Stepwise redesign of a nanobody against Spo0A

The target was sporulation initiation factor Spo0A from an unclassified Clostridium, possibly a single domain of the protein.

Target sequence: MKTAKKVEHLIRRLGANGSYIGFHFTVAAVTKSIKDRRLLLYITKGVYLEVALENNTTVKCVERDIRTVIEVIWKYGDRELLNLVAGRELKEKPNNREFIDMLARFVEEEEPESRDAAITEADIKEDIKEADIKEDP

Starting nanobody, numbered sequentially rather than by an antibody scheme: QVQLVESGGGLVQAGGTLKLSCAASGSIKGIFLMAWYRQAPGKQRELVASIFGSRNTFYADSVKGRFTISKDNAENTLYLRMNSLKPEDTAVYYCKASKDSFGFTETYWGQGTQVTVSS

Co-folded model of the target and the binder:
Amino acid sequence: MKTAKKVEHLIRRLGANGSYIGFHFTVAAVTKSIKDRRLLLYITKGVYLEVALENNTTVKCVERDIRTVIEVIWKYGDRELLNLVAGRELKEKPNNREFIDMLARFVEEEEPESRDAAITEADIKEDIKEADIKEDP
Amino acid sequence: QVQLVESGGGLVQAGGTLKLSCAASGSIKGIFLMAWYRQAPGKQRELVASIFGSRNTFYADSVKGRFTISKDNAENTLYLRMNSLKPEDTAVYYCKASKDSFGFTETYWGQGTQVTVSS
């Protein structure tokens, strides 16, 4: 499955969808950050600028609209899943950089099956992996 | 529709062990997250542990190191192995599944299984 599609699915599961203008900006921002983490280091001139250019809009609009999506997820979304993605219980709403970073890391951990991971995950019966009927490693 | 049926609850002495099971049946394609919740009398239902896919897990602080969530893909069954049980773990335990459905998430709950830990 393509990286952007995995990111889109995750953000929908978290509680945002295409009815929010910032949805597509957020998918793009996370996807670009997976492909090149330097864009997140320079969030304004990196990831926001690239998203803004691709969508004929401004860096300010991209920042604001992503922030709105994160607010929606925080207030109305799946906090259980968000905490799982973060790897810890979040005490407060993550900012844009934190959110993009944690989603990027979570999706990256799903992507490459290192040879070692594939081997060691084989199989031992106990606590059987349901191989995630749907998406699995 | 997804049906979730919990089993394995019971009465156990403090320090003991139980293994809960939750069998999922029906239209289970699209389930991406499963979890155990618990509710003690007079309290709100609280998350115990969750599993995304087959290996990404999360535990409430109160159960870390004592409880293990796992899932059997072949049997479509979610497990919770509970070690070092304490009286504070006494509650009805519920299985939850979250499923992709046409661009939104559907949530399903089991009927619950009672766990009672005596001192």

All structures and binding outcomes below are computed predictions, with no measured affinities behind them.

The first candidate carried two nanobody replacements, Gly30Arg in CDR1 and Gly53His in CDR2. Neither glycine had a steady contact with the target. Predicted binding was far weaker, and the starting design remained the parent sequence, the one on which further changes were made. No reliable binding pose emerged. Glycine allows tight turns and takes little room, so a large side chain at either position may have disturbed its loop.

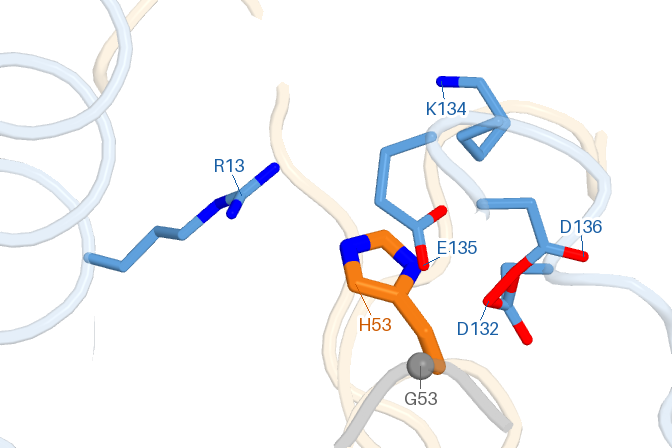
Gly53His overlaid on the parent's pose near target Arg13, Asp132 and Glu135, with the old side chain gray, the new one orange and target residues blue. These views use one predicted model apiece and draw its polar contacts as dashes; some don't hold up in repeat predictions, and the text doesn't count them.

The next candidate combined Ser50Thr and Asn56Arg in CDR2. Ser50 had rested against target Glu80, and Asn56 against target Phe106. The modelled interaction was about as strong as before, and the pair was not kept. Thr50 hydrogen-bonded to Glu80 and reached target Leu84, while Arg56 hydrogen-bonded to the Phe106 backbone and extended to target Glu109. These additional contacts brought no net benefit.

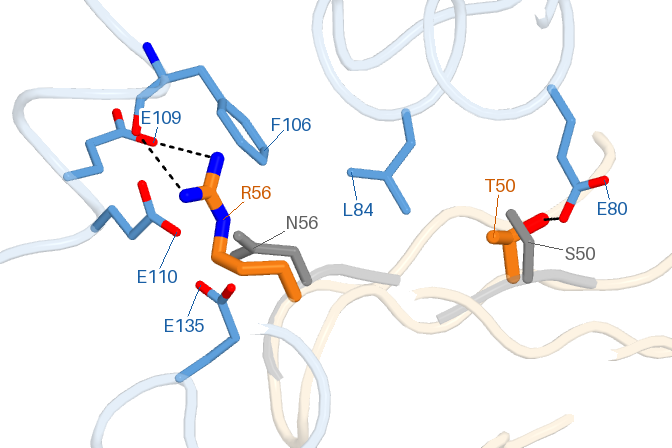
Ser50Thr and Asn56Arg with target Glu80, Leu84, Phe106 and Glu109.

Asn56Arg was then paired with Ser54Val, at a CDR2 position with no steady target contact. The modelled interface improved, and this candidate became the parent sequence. Val54 only grazed target Asp116. Arg56 again lay against Phe106 and bonded to its backbone, but now also formed a salt bridge with Glu109. A long, positive side chain plausibly suits this aromatic and acidic patch, although the gain belonged to the pair, since arginine had made no difference alongside Thr50.

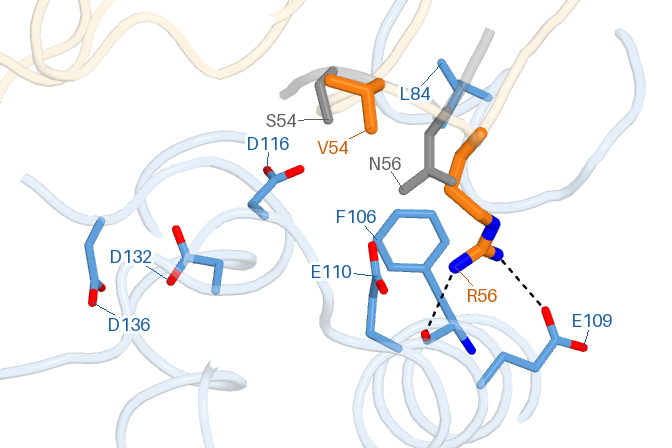
Ser54Val and Asn56Arg with target Phe106, Glu109, Glu110 and Asp116.

Leu33Tyr in CDR1 was tested with Phe52Met in CDR2. Leu33 had touched target Glu80 and Leu81, and Phe52 had covered target Leu81, Leu84 and Phe106. The result was a large predicted loss. Tyr33 lay against Leu84 instead, Met52 retained only Leu84 and Phe106, and nanobody Ser50 left Glu80. Neither new residue covered Leu81, which suggests a poorer fit to this hydrophobic surface.

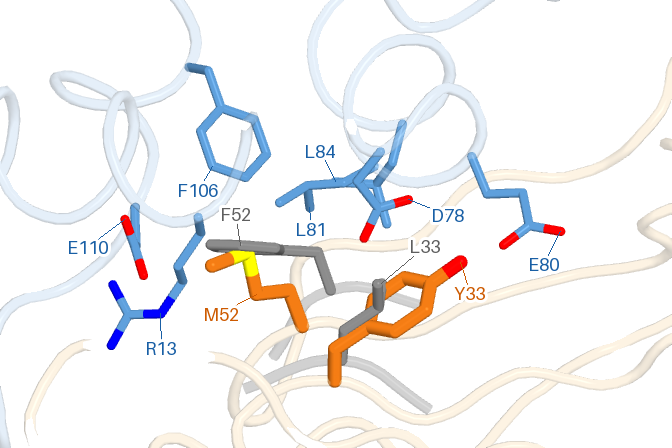
Leu33Tyr and Phe52Met with target Glu80, Leu81, Leu84 and Phe106.

Leu33Met changed the same CDR1 contact with Glu80 and Leu81 on its own. It was predicted to be harmless but no better, so leucine stayed. Met33 preserved both contacts, and nanobody Arg56 gained a hydrogen bond to the Glu109 backbone. A flexible nonpolar side chain of similar size could apparently do the same job.

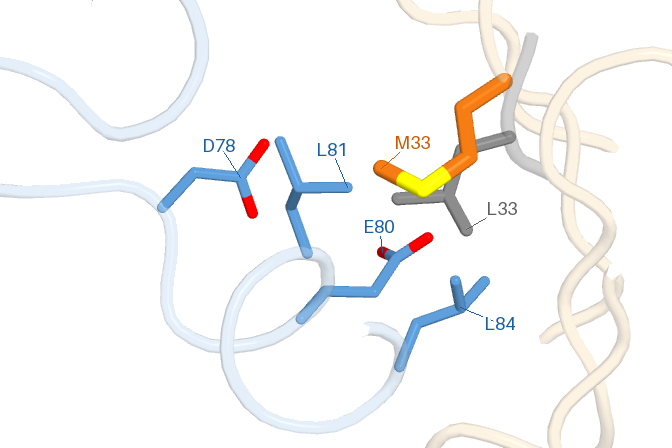
Leu33Met with target Asp78, Glu80, Leu81 and Leu84.

Phe58Tyr added a hydroxyl to a CDR2 ring that lay across target Asn83, Leu84, Gly87, Arg88 and Glu89. Predicted binding was essentially unchanged, and the parent sequence stood. Tyr58 kept the contacts from Asn83 to Arg88 and hydrogen-bonded to the Glu89 backbone. Such a bond may do little more than replace one made with water.

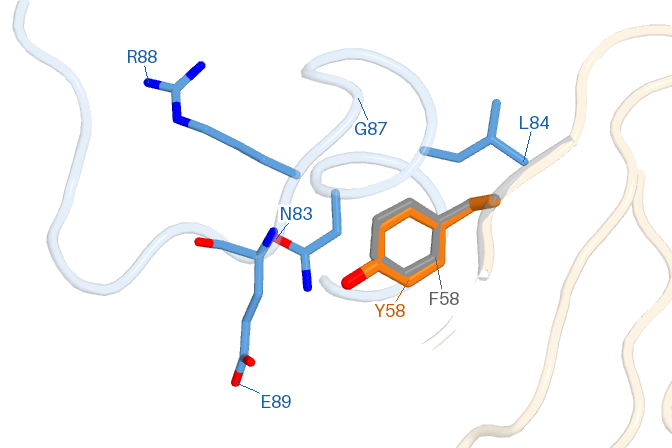
Phe58Tyr with target Asn83, Leu84, Gly87, Arg88 and Glu89, the old binder overlaid on the new pose.

Phe58Leu put a smaller, aliphatic side chain against that same stretch of the target. The modelled interaction got stronger, and Leu58 was carried forward. It still touched Asn83, Leu84, Gly87 and Arg88, but not Glu89. As the pose shifted, nanobody Asp61 was no longer close to the like charge of Glu89, and nanobody Asp100 gained a hydrogen bond to target His9. Leucine may have let the nanobody settle more comfortably than either ring had, with less repulsion.

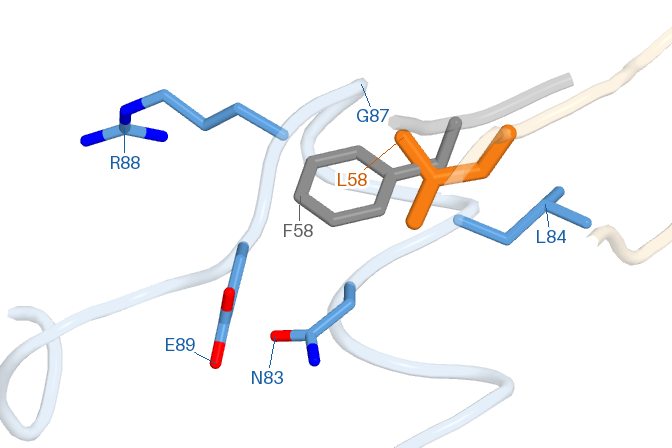
Phe58Leu with target Asn83, Leu84, Gly87, Arg88 and Glu89.

The following candidate joined Phe32Glu in CDR1 with Thr105Asn in CDR3. Phe32 had lain against target Arg13, which Thr105 only brushed. The modelled interface deteriorated sharply. Glu32 formed a salt bridge with Arg13 and a hydrogen bond with His9, and Asn105 hydrogen-bonded to Arg13. However, nanobody Asp100 lost its own bonds to both target residues. The new polar groups seem to have displaced an existing partner while sacrificing an aromatic contact.

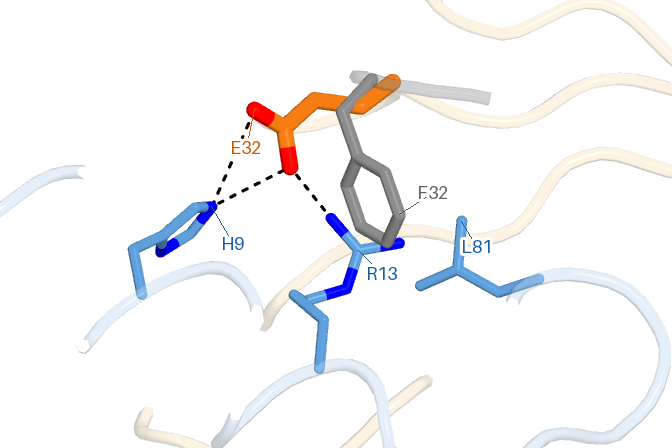
Phe32Glu with target His9, Arg13 and Leu81.

Phe32Gln was tried with Val54Thr. In the parent sequence, Phe32 touched Arg13 and Val54 touched target Ser114. Predicted binding was much weaker. Gln32 left Arg13 and hydrogen-bonded to target Glu113, Thr54 bonded to target Glu111, and nanobody Leu47 and Ser50 both came away from Glu80. The new hydrogen bonds apparently did not make up for the lost packing, though neither replacement could be blamed alone.

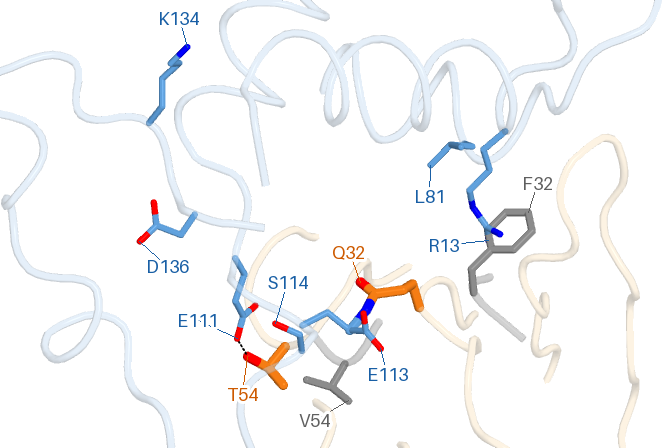
Phe32Gln and Val54Thr with target Arg13, Glu111, Glu113 and Ser114.

Phe52Tyr altered the nanobody ring covering Leu81, Leu84 and Phe106. There was neither a predicted gain nor a predicted loss, and phenylalanine was retained. Tyr52 kept that packing and hydrogen-bonded to Arg13, while nanobody Leu33 lost Glu80 and Leu81, and Asp100 lost His9. The gains and losses may have cancelled.

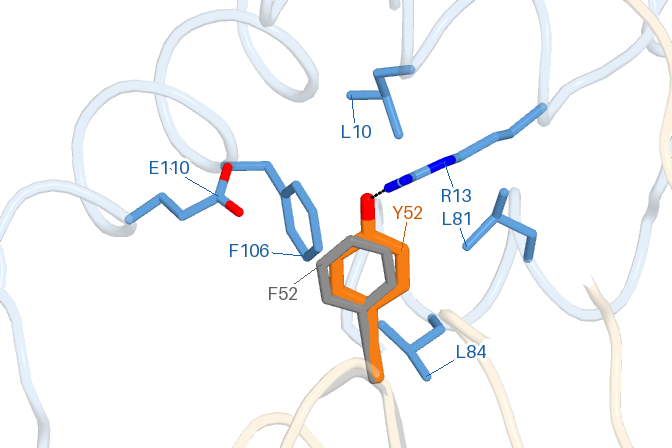
Phe52Tyr with target Arg13, Leu81, Leu84 and Phe106, the old binder overlaid on the new pose.

Ser50Thr was next combined with Arg56Glu. Ser50 sat against Glu80, while Arg56 touched target Phe106, Glu109 and Glu110 and bonded to the backbone of the first two. This pair was predicted to be very harmful, and no dependable pose was obtained. Because Thr50 had been tolerated in an earlier pair, the charge reversal was the likelier cause: Glu56 would face acidic residues and could not donate arginine's hydrogen bonds.

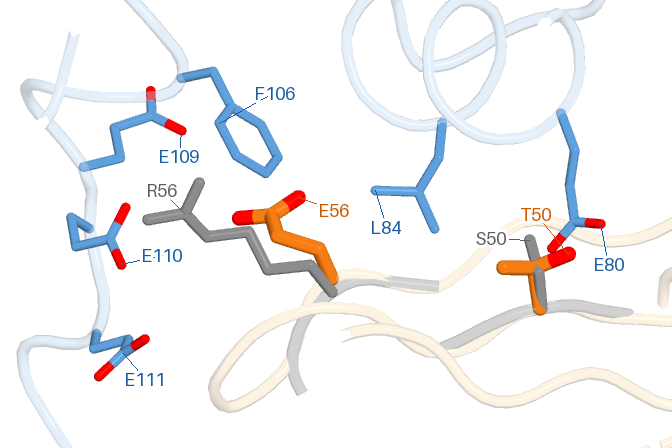
Ser50Thr and Arg56Glu overlaid on the parent's pose near target Glu80, Phe106, Glu109 and Glu110.

Another candidate added Lys29Asp in CDR1 to Phe52Tyr. Lys29 had no steady target contact, whereas Phe52 covered the hydrophobic patch around Leu84. The modelled interaction held level, and neither replacement was adopted. Tyr52 again kept its packing and bonded to Arg13, and Asp100 again lost His9. Asp29 made no lasting contact, which probably explains why this charge reversal was tolerated.

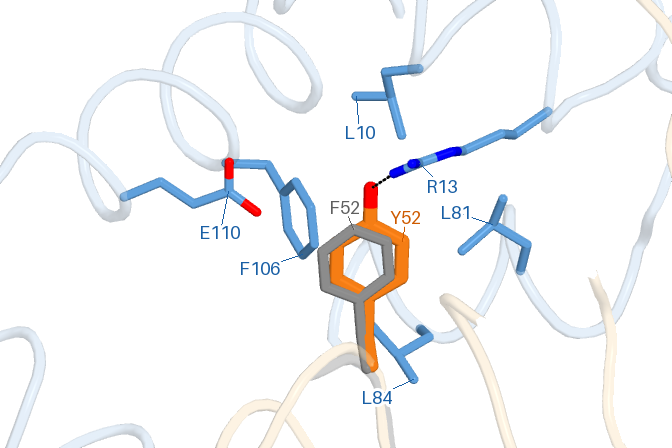
Phe52Tyr with target Arg13, Leu81, Leu84 and Phe106, the old binder overlaid on the new pose.

Lys96Asn replaced a CDR3 lysine that formed a salt bridge with target Glu80. The modelled interaction got weaker, so lysine stayed. Asn96 found no steady partner, and nanobody Leu33 and Ser50 also lost contact with Glu80. Short and uncharged, asparagine presumably could not hold the glutamate among the nanobody residues around it.

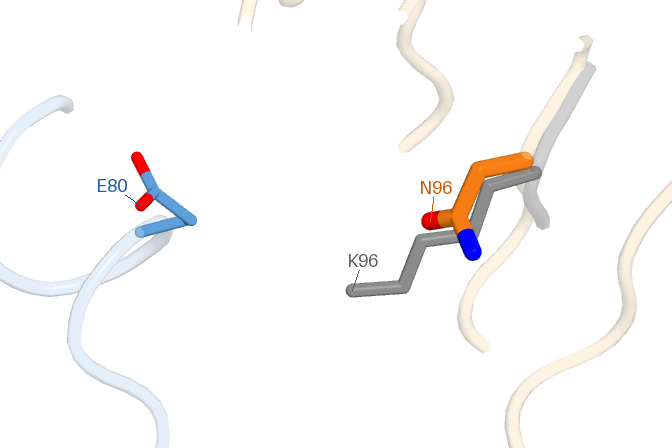
Lys96Asn with target Glu80.

Phe102Ser exchanged a CDR3 ring that had no steady target contact for a small polar group. Predicted binding stayed about the same, and the parent sequence was kept. Ser102 also remained clear of the target, consistent with a position outside the interface.

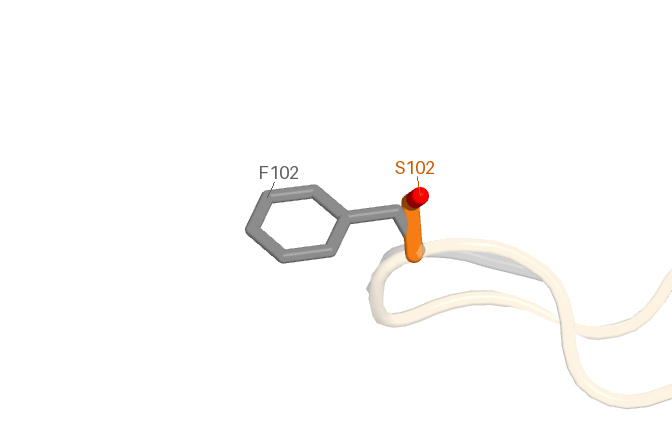
Phe102Ser, with the old binder overlaid on the new pose and no target residue near enough to draw.

Phe32Tyr was then tested with Arg56Ile. Phe32 lay against Arg13, and Arg56 against Phe106, Glu109 and Glu110. The modelled interface deteriorated. Tyr32 still touched Arg13, but Ile56 reached only Leu84 and Phe106, without the backbone hydrogen bonds or glutamate contacts, and Asp100 lost His9. Removing arginine was the more plausible cause, although the pair did not isolate it.

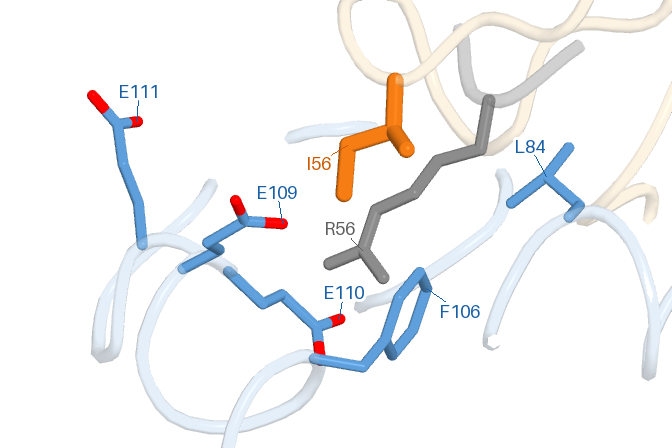
Arg56Ile with target Leu84, Phe106, Glu109 and Glu110.

Ile51Met and Phe52Tyr changed adjacent CDR2 residues. Ile51 had just skimmed Leu84, beside the contacts of Phe52 with Leu81, Leu84 and Phe106. The pair was predicted to be neutral and was set aside. Met51 remained marginal, and Tyr52 added contact with target Leu10 and its bond to Arg13, while Leu33 lost Leu81 and Asp100 lost His9. Once more, tyrosine seemed to trade one set of contacts for another.

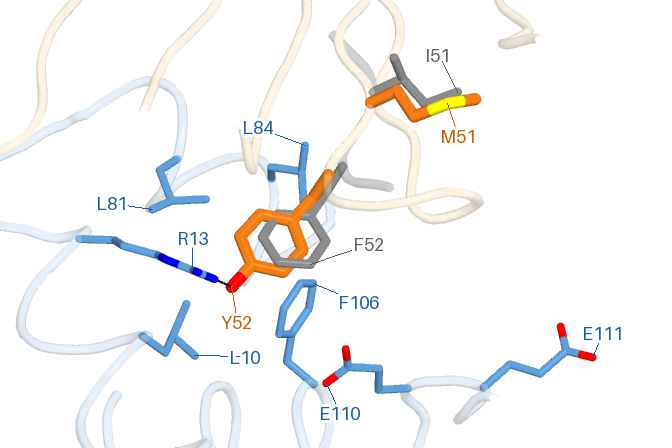
Ile51Met and Phe52Tyr with target Leu10, Arg13, Leu81, Leu84 and Phe106.

Ser98Thr and Phe104Tyr changed two CDR3 residues, neither of which had a steady target contact. Together they were predicted to be helpful, and both were kept. Thr98 only grazed target Asp78, and Tyr104 made no steady contact. The pose shifted, but the contacts did not explain the gain.

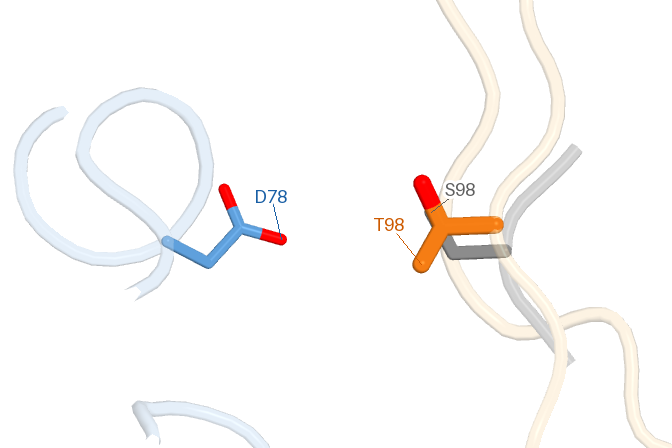
Ser98Thr with target Asp78.

This candidate was the best overall, carrying Ser54Val, Asn56Arg, Phe58Leu, Ser98Thr and Phe104Tyr. Its predicted binding was far stronger than that of the starting nanobody, and its interface was modelled with confidence.

Final sequence: QVQLVESGGGLVQAGGTLKLSCAASGSIKGIFLMAWYRQAPGKQRELVASIFGVRRTLYADSVKGRFTISKDNAENTLYLRMNSLKPEDTAVYYCKATKDSFGYTETYWGQGTQVTVSS

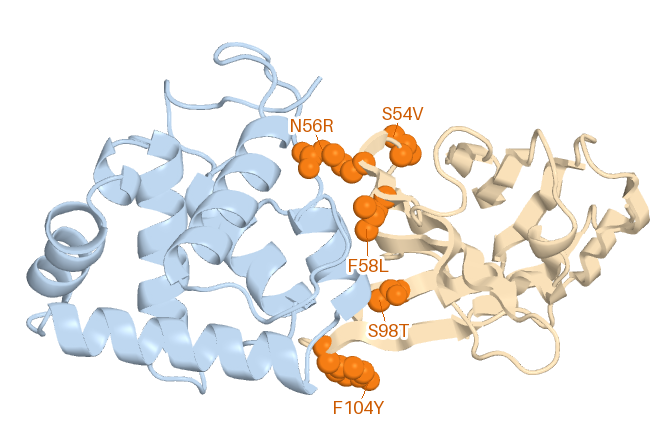
The final complex, with the target pale blue, the nanobody pale orange and the side chains that differ from the start as orange spheres.

For this target, the predictions favored a binder that surrounded Glu80 and covered the helical hydrophobic surface of Leu81, Leu84 and Phe106. Nanobody Lys96 supplied a positive partner for Glu80, supported by a hydrogen bond from Tyr37 and packing from Leu33, Leu47 and Ser50. Leucine or methionine suited nanobody position 33, phenylalanine or tyrosine suited position 52, and leucine was preferred to either ring at position 58. Arginine at position 56 matched target Phe106, Glu109 and Glu110, forming salt bridges with both glutamates in the final model. Target Arg13 was met by the nanobody's aromatic Phe32 and acidic Asp100, with Thr105 alongside.

The predictions argued most directly against removing the charge of nanobody Lys96. From paired replacements, they also cautioned against an acidic or purely hydrophobic residue at position 56, glutamate or glutamine at position 32, tyrosine at 33 together with methionine at 52, and bulky residues in place of Gly30 and Gly53. Extra hydrogen bonds alone were a poor guide to predicted gains, especially when they came at the expense of existing packing or salt bridges.